The target is the mycobacterial lipoprotein LpqH: MTNRSVYAMAAVLAVGLAGCSSPEPPARPAGALAPGTAEIALDGALTETTHDVKCTSDGTVTTLTTGNEESGTTTAVDTLAEPVVRSAELHNVDGFTGSYWEQLGPAGEVEIIGATFLIKGTATGFTQDNPSARVSSEFSIKVAC

The starting design is a 71-residue minibinder: QSLYKYRATLYAKNFHPDDAPILAQIAKEYGVLIYAIFKEGDYYRFELKAKSREGLMKFVKKFYEFIRSIQ

The predicted pose of the binder on its target:
Amino acid sequence: MTNRSVYAMAAVLAVGLAGCSSPEPPARPAGALAPGTAEIALDGALTETTHDVKCTSDGTVTTLTTGNEESGTTTAVDTLAEPVVRSAELHNVDGFTGSYWEQLGPAGEVEIIGATFLIKGTATGFTQDNPSARVSSEFSIKVAC
Amino acid sequence: QSLYKYRATLYAKNFHPDDAPILAQIAKEYGVLIYAIFKEGDYYRFELKAKSREGLMKFVKKFYEFIRSIQ
Repeated sequence: MTNRSVYAMAAVLAVGLAGCSSPEPPARPAGALAPGTAEIALDGALTETTHDVKCTSDGTVTTLTTGNEESGTTTAVDTLAEPVVRSAELHNVDGFTGSYWEQLGPAGEVEIIGATFLIKGTATGFTQDNPSARVSSEFSIKVAC
Repeated sequence: QSLYKYRATLYAKNFHPDDAPILAQIAKEYGVLIYAIFKEGDYYRFELKAKSREGLMKFVKKFYEFIRSIQ
């Protein structure tokens, strides 16, 4: 028998290679982050990027935690109907500590981009270098679970 | 990792929204998250979740002390 019998086995390998050569996975939507990534901006300036991300759901509320005990954020999003940001707490983010609640001031926004939450609003709080003065900052918290 | 396993609902009439950031910092010291605040007529309703029952109970006491202390 010639090497043509080996050619028939090569066709089997080509089937295996065809499986391995499947099309690329779809690209992430524009504006989405890699899973387990977060970006925080204050007053239009990107302030922190972190891979310390924790997302938990309890009932209709998803809690998004970024960073750690020294610096980070905790956001509560209600997804029962149209997504609503109920609260956002920023702790020592570029020296700013503050919070947002939906019904205590101007309403914030939440958008879901693929698996990424983009949360925007105004937080009231203080800065580490002048903690007796009340200040407000516009925040953007983007979190991919 | 600690999860928020305990819930409570608190109400206060004499609450000023400007005090919310301080109240949130106090809550954090006890492992409590104030994840929502709703204005209901003359009252504010506070939705809490906590990492421990002990921390939650301690914060509830601190909450009412704080509410009584503000003008």

The site spans several strands of the target and their neighboring loops. The binder's second strand makes backbone hydrogen bonds to the target's Ser87, Trp101 and Gln103, while its first helix lies against the target's His91, Trp101, Leu104 and Thr124. All structures and effects on binding described here come from computer prediction, not from experiments. Each variant mutates the template, meaning the best design up to that point, and is compared with it.

What happens when the binder's Gln25 goes to Phe, Lys28 to Arg and Leu33 to Phe? In the first helix, Gln25 grazes the target's His91, Thr97 and Phe126 and Lys28 rests on His91, while Leu33, in the second strand, touches the target's Thr74.

Together the mutations are predicted to stabilize the complex, and this variant becomes the template. Phe25 meets the target's Phe126, and Arg28 keeps His91 while adding a salt bridge and a hydrogen bond to Glu69. Phe33 spreads across the target's Thr63, Thr74, Thr75, Ala76 and Glu89. Broader nonpolar contact and the new charge pair may both help, but their shares cannot be separated.

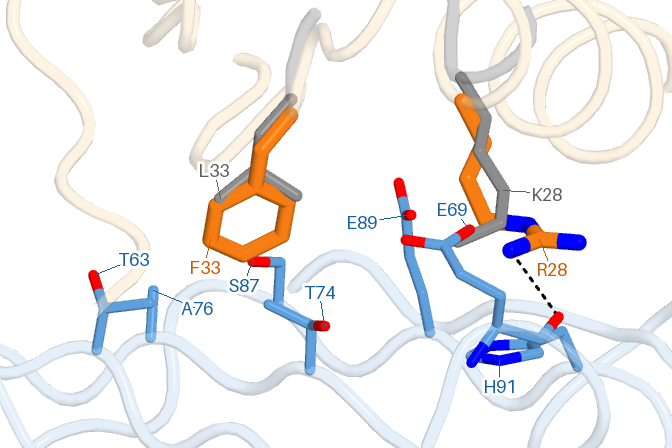
Leu33 to Phe and Lys28 to Arg near the target's Thr74, Glu69 and His91, with old side chains gray, new ones orange and target residues blue. The close-ups each come from a single predicted structure, whose polar contacts are dashed; some don't hold up in repeat predictions, and the text doesn't count them.

What about Ile34 to Tyr? This second-strand residue lies against the target's Trp101 and bonds to it through the backbone.

The mutation is predicted to destabilize the complex greatly and is dropped. Tyr34 keeps both interactions, so the contacts do not explain the loss. Its ring may fit poorly where a compact, branched side chain sat.

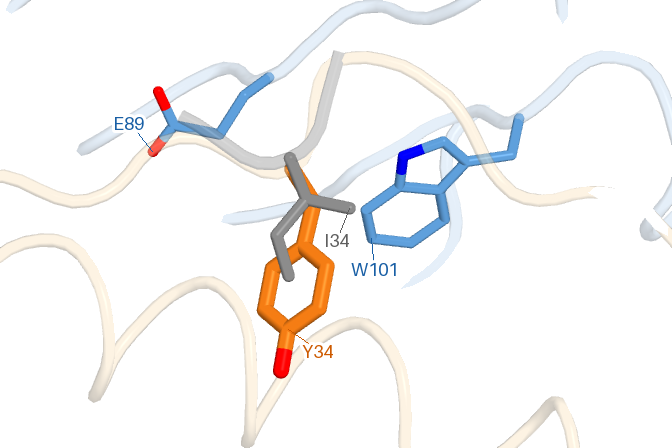
Ile34 to Tyr beside the target's Glu89 and Trp101.

How does Lys39 to Arg fare, further along that strand, where the binder makes a backbone hydrogen bond to the target's Gln103?

Predicted stability is about the same, and Lys39 stays. Arg39 makes the same bond, as expected of an interaction that runs through the main chain.

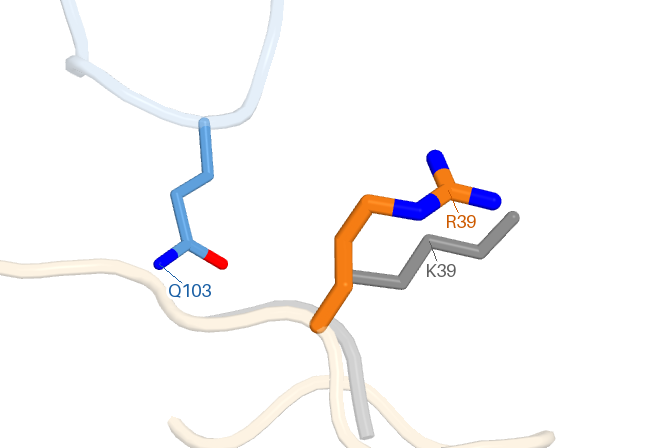
Lys39 to Arg beside the target's Gln103.

What does Ile34 to Phe do at the binder's contact with the target's Trp101?

It too is predicted to destabilize the complex severely, so Ile34 remains. The backbone bond and the contact with Trp101 again survive. Since Phe lacks the hydroxyl of Tyr, the bulky ring they share is the likelier problem.

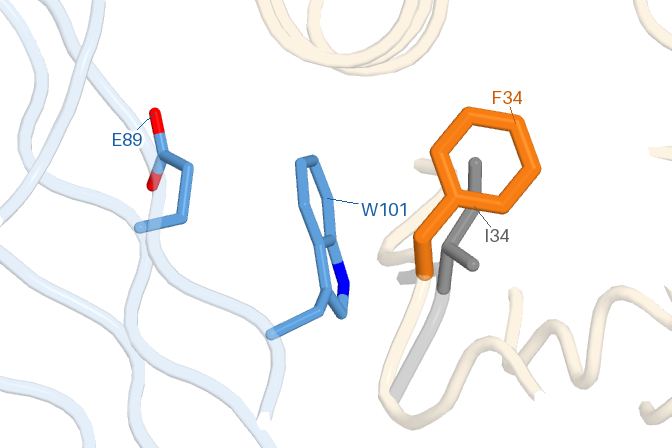
Ile34 to Phe with the target's Glu89 and Trp101.

And Asp18 to Glu, in the first helix, where the template has a backbone hydrogen bond with the target's Arg134?

The complex is predicted to be about as stable as before, and the template is unchanged. Glu18 only brushes Arg134, which suggests that the lost bond contributes little.

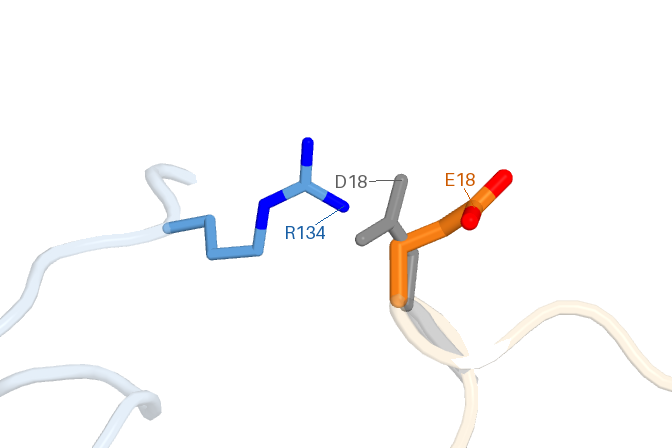
Asp18 to Glu near the target's Arg134.

What follows from Arg7 to Gln, Arg28 to Asp and Tyr44 to Arg? Arg7, in the first strand, pairs with the target's Asp58, Arg28 engages its Glu69 and His91, and Tyr44, in the third strand, rests on its Leu104.

This set is predicted to destabilize the complex heavily and is discarded. The binder has no reliable modelled position, so new contacts cannot be read. Plausibly, removing both salt bridges, putting an acid near Glu69 and bringing a charge to Leu104 add up.

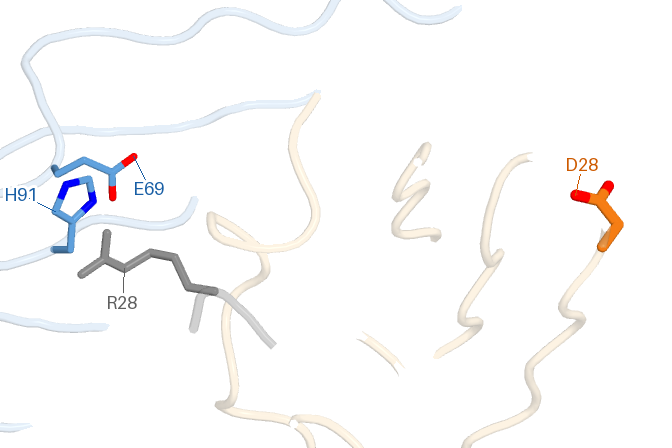
Arg28 to Asp, overlaid on the template's pose, with the target's Glu69 and His91.

Suppose Gln1 goes to Phe, Pro21 to Glu and Tyr35 to Thr? The terminal Gln1 skims the target's Lys54, and Pro21 in the helix touches its Thr124. Tyr35, in the second strand, covers the target's Val61 and bonds to Ser87 through the backbone.

The combination is predicted to destabilize the complex and is not kept. Phe1 finds no lasting partner, while Glu21 retains Thr124 and gains a salt bridge to the target's Arg134. Thr35 keeps the backbone bond but loses Val61, a possible cause that this variant does not isolate.

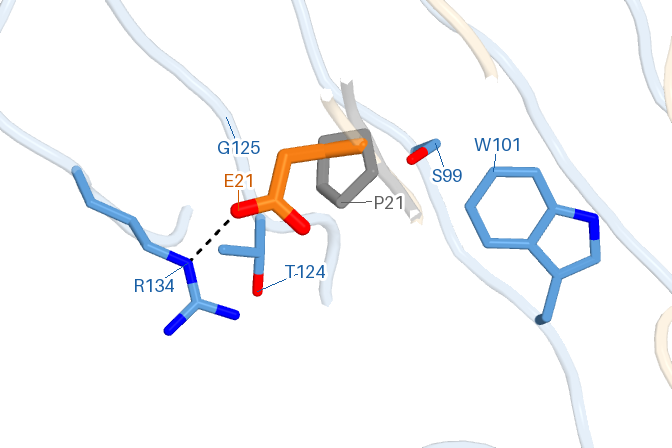
Pro21 to Glu near the target's Trp101, Thr124 and Arg134.

What comes of Lys49 to Asn, in the third strand, which lightly touches the target's Asp58, Val61 and Thr63?

Little change in stability is predicted, and Lys49 stays. Asn49 makes no consistent contact with the target, so this position seems to carry little of the interface.

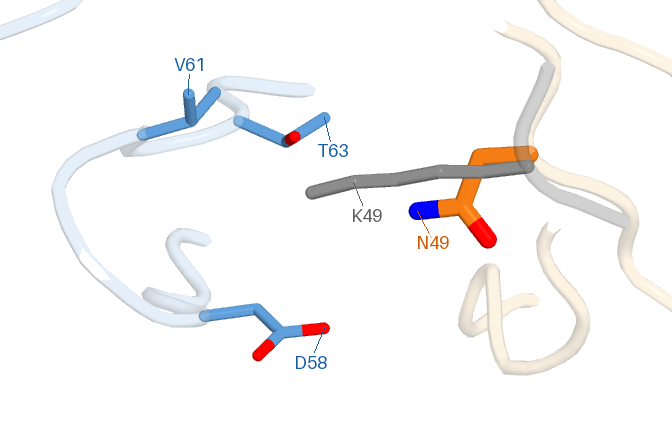
Lys49 to Asn near the target's Asp58, Val61 and Thr63.

How do Arg28 to Lys, Phe33 to Ser and Tyr35 to Pro act together? The old residues hold, respectively, the target's Glu69 and His91, the patch around Thr74, and Val61 and Ser87.

They are predicted to destabilize the complex, and the template stands. Lys28 keeps only His91, Ser33 trades the broad patch for a hydrogen bond to the target's Glu89, and Pro35 keeps Ser87 but loses Val61. The new polar contact probably cannot repay the lost surface and salt bridge.

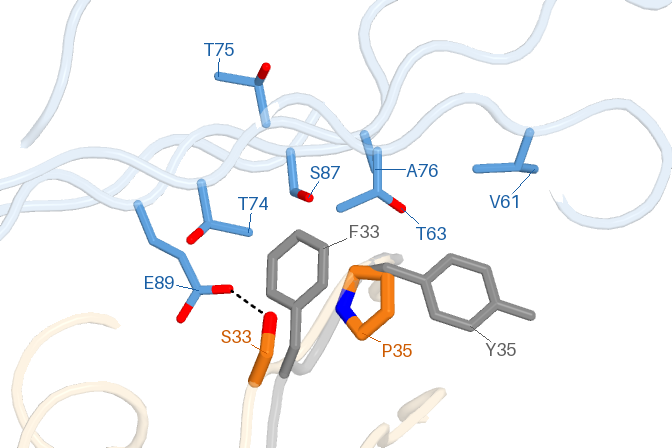
Phe33 to Ser and Tyr35 to Pro, with the target's Val61, Thr74, Ser87 and Glu89.

What of Ile34 to Met, Ile37 to Phe and Phe38 to Pro, all in the second strand? Both isoleucines touch the target's Trp101, Ile37 also reaches its Leu104, and Phe38 lies against its Arg86 and Gln103.

This variant is predicted to destabilize the complex sharply and is set aside. The model cannot place the binder with confidence. Proline lacks a backbone NH and may disrupt the strand, although either isoleucine replacement could also be responsible.

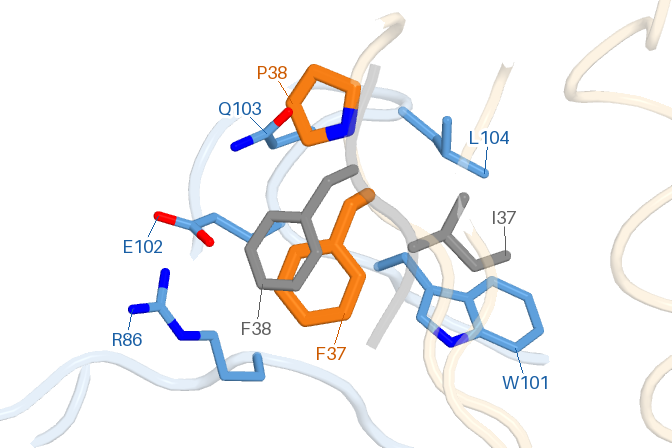
Phe38 to Pro and Ile37 to Phe, overlaid on the template's pose, with the target's Arg86, Trp101, Gln103 and Leu104.

What is the effect of Tyr35 to Trp, where the binder meets the target's Val61 and Ser87?

Trp35 is predicted to stabilize the complex and joins the template. It keeps Val61 and the backbone bond to Ser87 and extends over the target's Ala76 and Arg86, while the binder's Tyr4 gains contact with the target's Thr63. The larger ring probably covers this patch more fully, consistent with the losses in variants carrying Thr or Pro here.

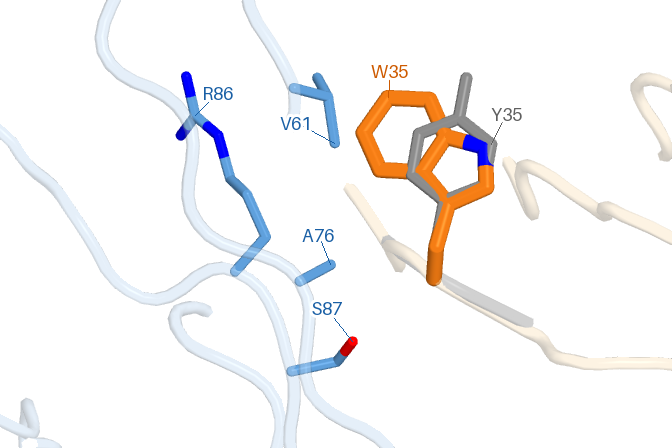
Tyr35 to Trp with the target's Val61, Ala76, Arg86 and Ser87.

And next door, Ala36 to Asn, where the methyl group only just reaches the target's Arg86, Ser87 and Trp101?

The prediction is essentially unchanged, so Ala36 is retained. Asn36 settles against Arg86, but the binder's Phe38 loses that residue, Phe33 loses the target's Glu89, and Lys39 loses its bond to the target's Gln103. The gain and losses may cancel.

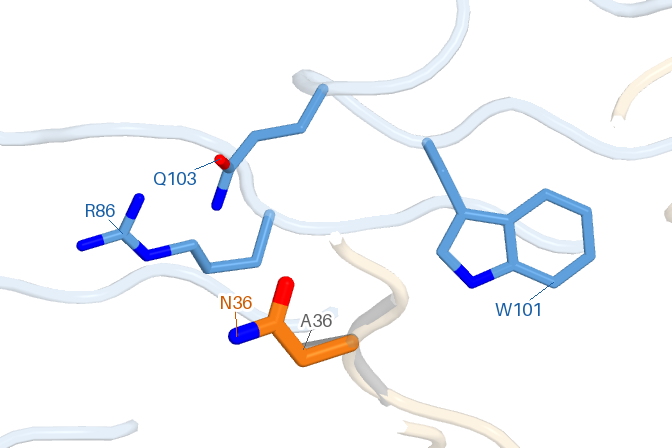
Ala36 to Asn among the target's Arg86, Trp101 and Gln103.

Where does Pro21 to Trp lead, at the helix's contact with the target's Thr124?

It is predicted neither to stabilize nor to destabilize the complex appreciably, and is not adopted. Trp21 adds the target's Gly125, Phe126 and Arg134 to Thr124. The contacts do not reveal why this wider reach brings no benefit.

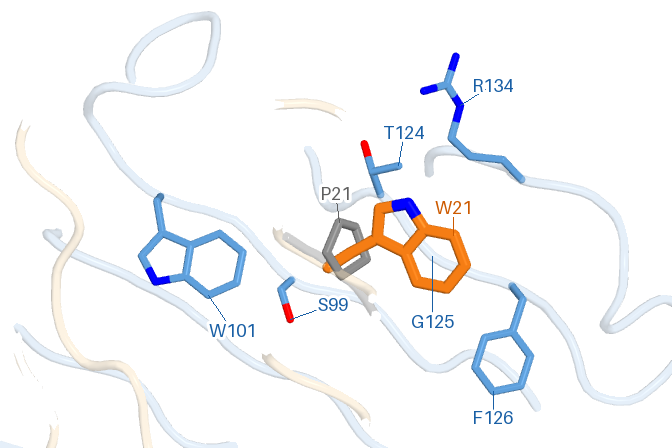
Pro21 to Trp with the target's Thr124, Gly125, Phe126 and Arg134.

What if Tyr4 goes to Phe, Ala36 to Asn and Phe38 to Leu? Tyr4, in a loop, touches the target's Thr63, Ala36 grazes its Arg86, Ser87 and Trp101, and Phe38 meets its Arg86 and Gln103.

Predicted stability holds level, and the template stays. Phe4 adds the target's Thr74, while Leu38 keeps only Gln103. Asn36 contacts Arg86, perhaps making up for the missing ring.

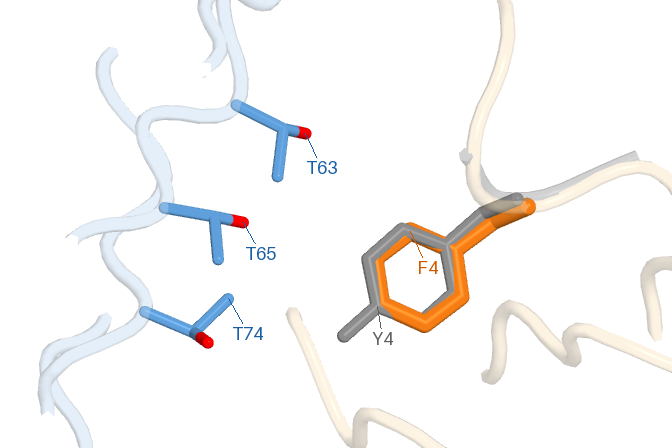
Tyr4 to Phe near the target's Thr63, Thr65 and Thr74.

How about Ala36 to Asn and Phe38 to Leu, near the target's Arg86 and Gln103, combined with Lys49 to Leu? In this template Lys49 hydrogen-bonds to the target's Thr63.

Again no real change is predicted, and nothing is carried forward. Asn36 and Leu38 behave as before, and Leu49 makes only faint contact with Thr63, suggesting that the lysine's bond is dispensable.

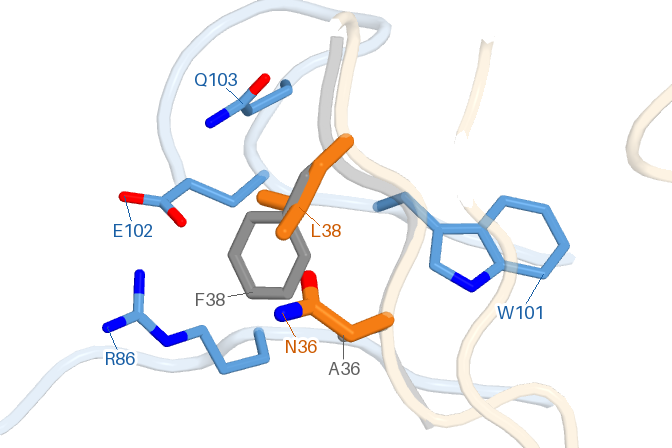
Ala36 to Asn and Phe38 to Leu with the target's Arg86, Trp101 and Gln103.

What results from Arg28 to Lys, Trp35 to Phe and Ala36 to Gly? Arg28 bonds to the target's Glu69 and His91, Trp35 covers its Val61, Ala76 and Arg86, and Ala36 skims its Arg86, Ser87 and Trp101.

The trio is predicted to destabilize the complex drastically and is dropped. No dependable binding arrangement emerges. Lys may miss Glu69 as it did earlier, Phe offers less surface, and Gly may loosen the strand, but none can be singled out.

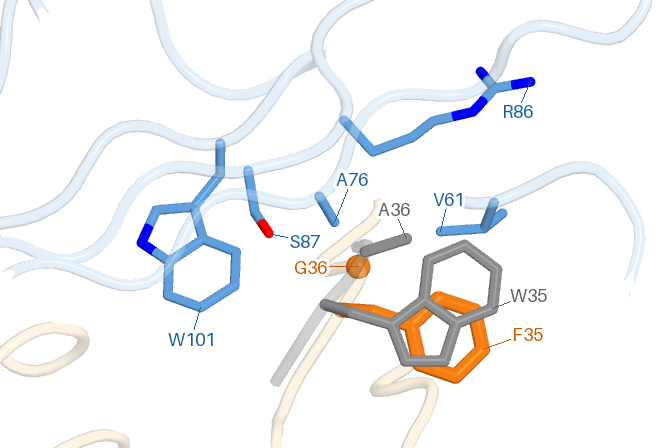
Trp35 to Phe and Ala36 to Gly, overlaid on the template's pose, with the target's Val61, Ala76, Arg86 and Trp101.

What do Arg28 to Trp, Trp35 to Arg and Phe38 to Leu bring? The old residues engage, respectively, the target's Glu69 and His91, its Val61, Ala76, Arg86 and Ser87, and its Arg86 and Gln103.

They are predicted to destabilize the complex greatly, leaving the template in place. Trp28 keeps His91 but loses Glu69. Arg35 gains a salt bridge to the target's Asp58, yet neither it nor Leu38 touches Arg86. Leu38 was tolerated earlier, though alongside Asn36, so positions 28 and 35 are the likelier causes.

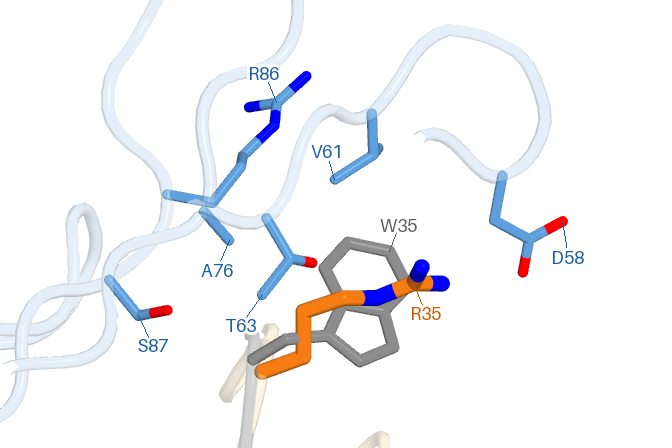
Trp35 to Arg with the target's Asp58, Val61, Ala76 and Arg86.

What does Tyr4 to Phe do alone, where the binder's loop touches the target's Thr63?

Its predicted effect on stability is negligible, and Tyr4 stays. Phe4 reaches both Thr63 and Thr74 of the target, and the hydroxyl appears to matter little.

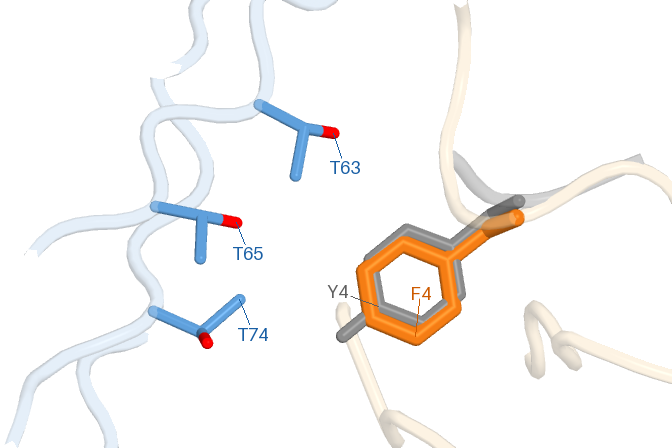
Tyr4 to Phe beside the target's Thr63, Thr65 and Thr74.

The best design overall carries Gln25 to Phe, Lys28 to Arg, Leu33 to Phe and Tyr35 to Trp. It is predicted to form a more stable complex than the starting design, with a confidently modelled interface: QSLYKYRATLYAKNFHPDDAPILAFIAREYGVFIWAIFKEGDYYRFELKAKSREGLMKFVKKFYEFIRSIQ

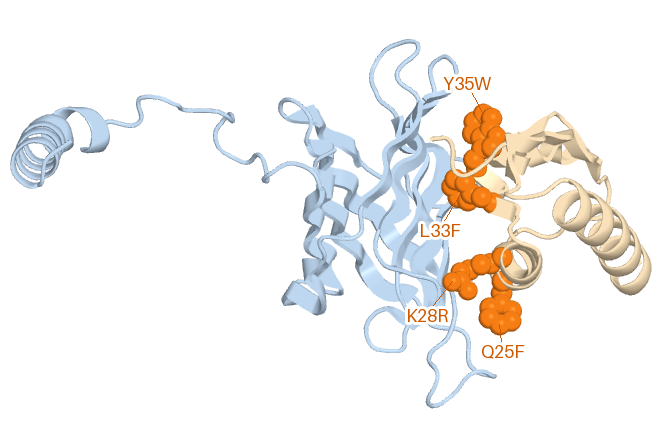
The whole final complex, with the target pale blue, the binder pale orange and side chains that differ from the start as orange spheres.

What does this target want from a binder? The predictions favor a strand that makes backbone bonds to the target's Ser87, Trp101 and Gln103, with Trp at binder position 35 covering the target's Val61, Ala76 and Arg86, and a compact Ile at 34 against its Trp101. They also favor, as a group, Phe33 on the target's Thr74 patch, Phe25 against its Phe126, and Arg28 reaching its Glu69 and His91. The binder's Arg7, Ile37 and Tyr44 seem worth keeping, though they were changed only in combinations.

Binder positions 4, 18, 21, 39 and 49, and Asn at 36, tolerate the single substitutions tried without predicted gain. The clearest thing to avoid is Phe or Tyr at 34. Variants that replace Arg28, shrink or charge position 35, or put Pro or Gly into the second strand are also predicted to destabilize the complex, although each carries other mutations too.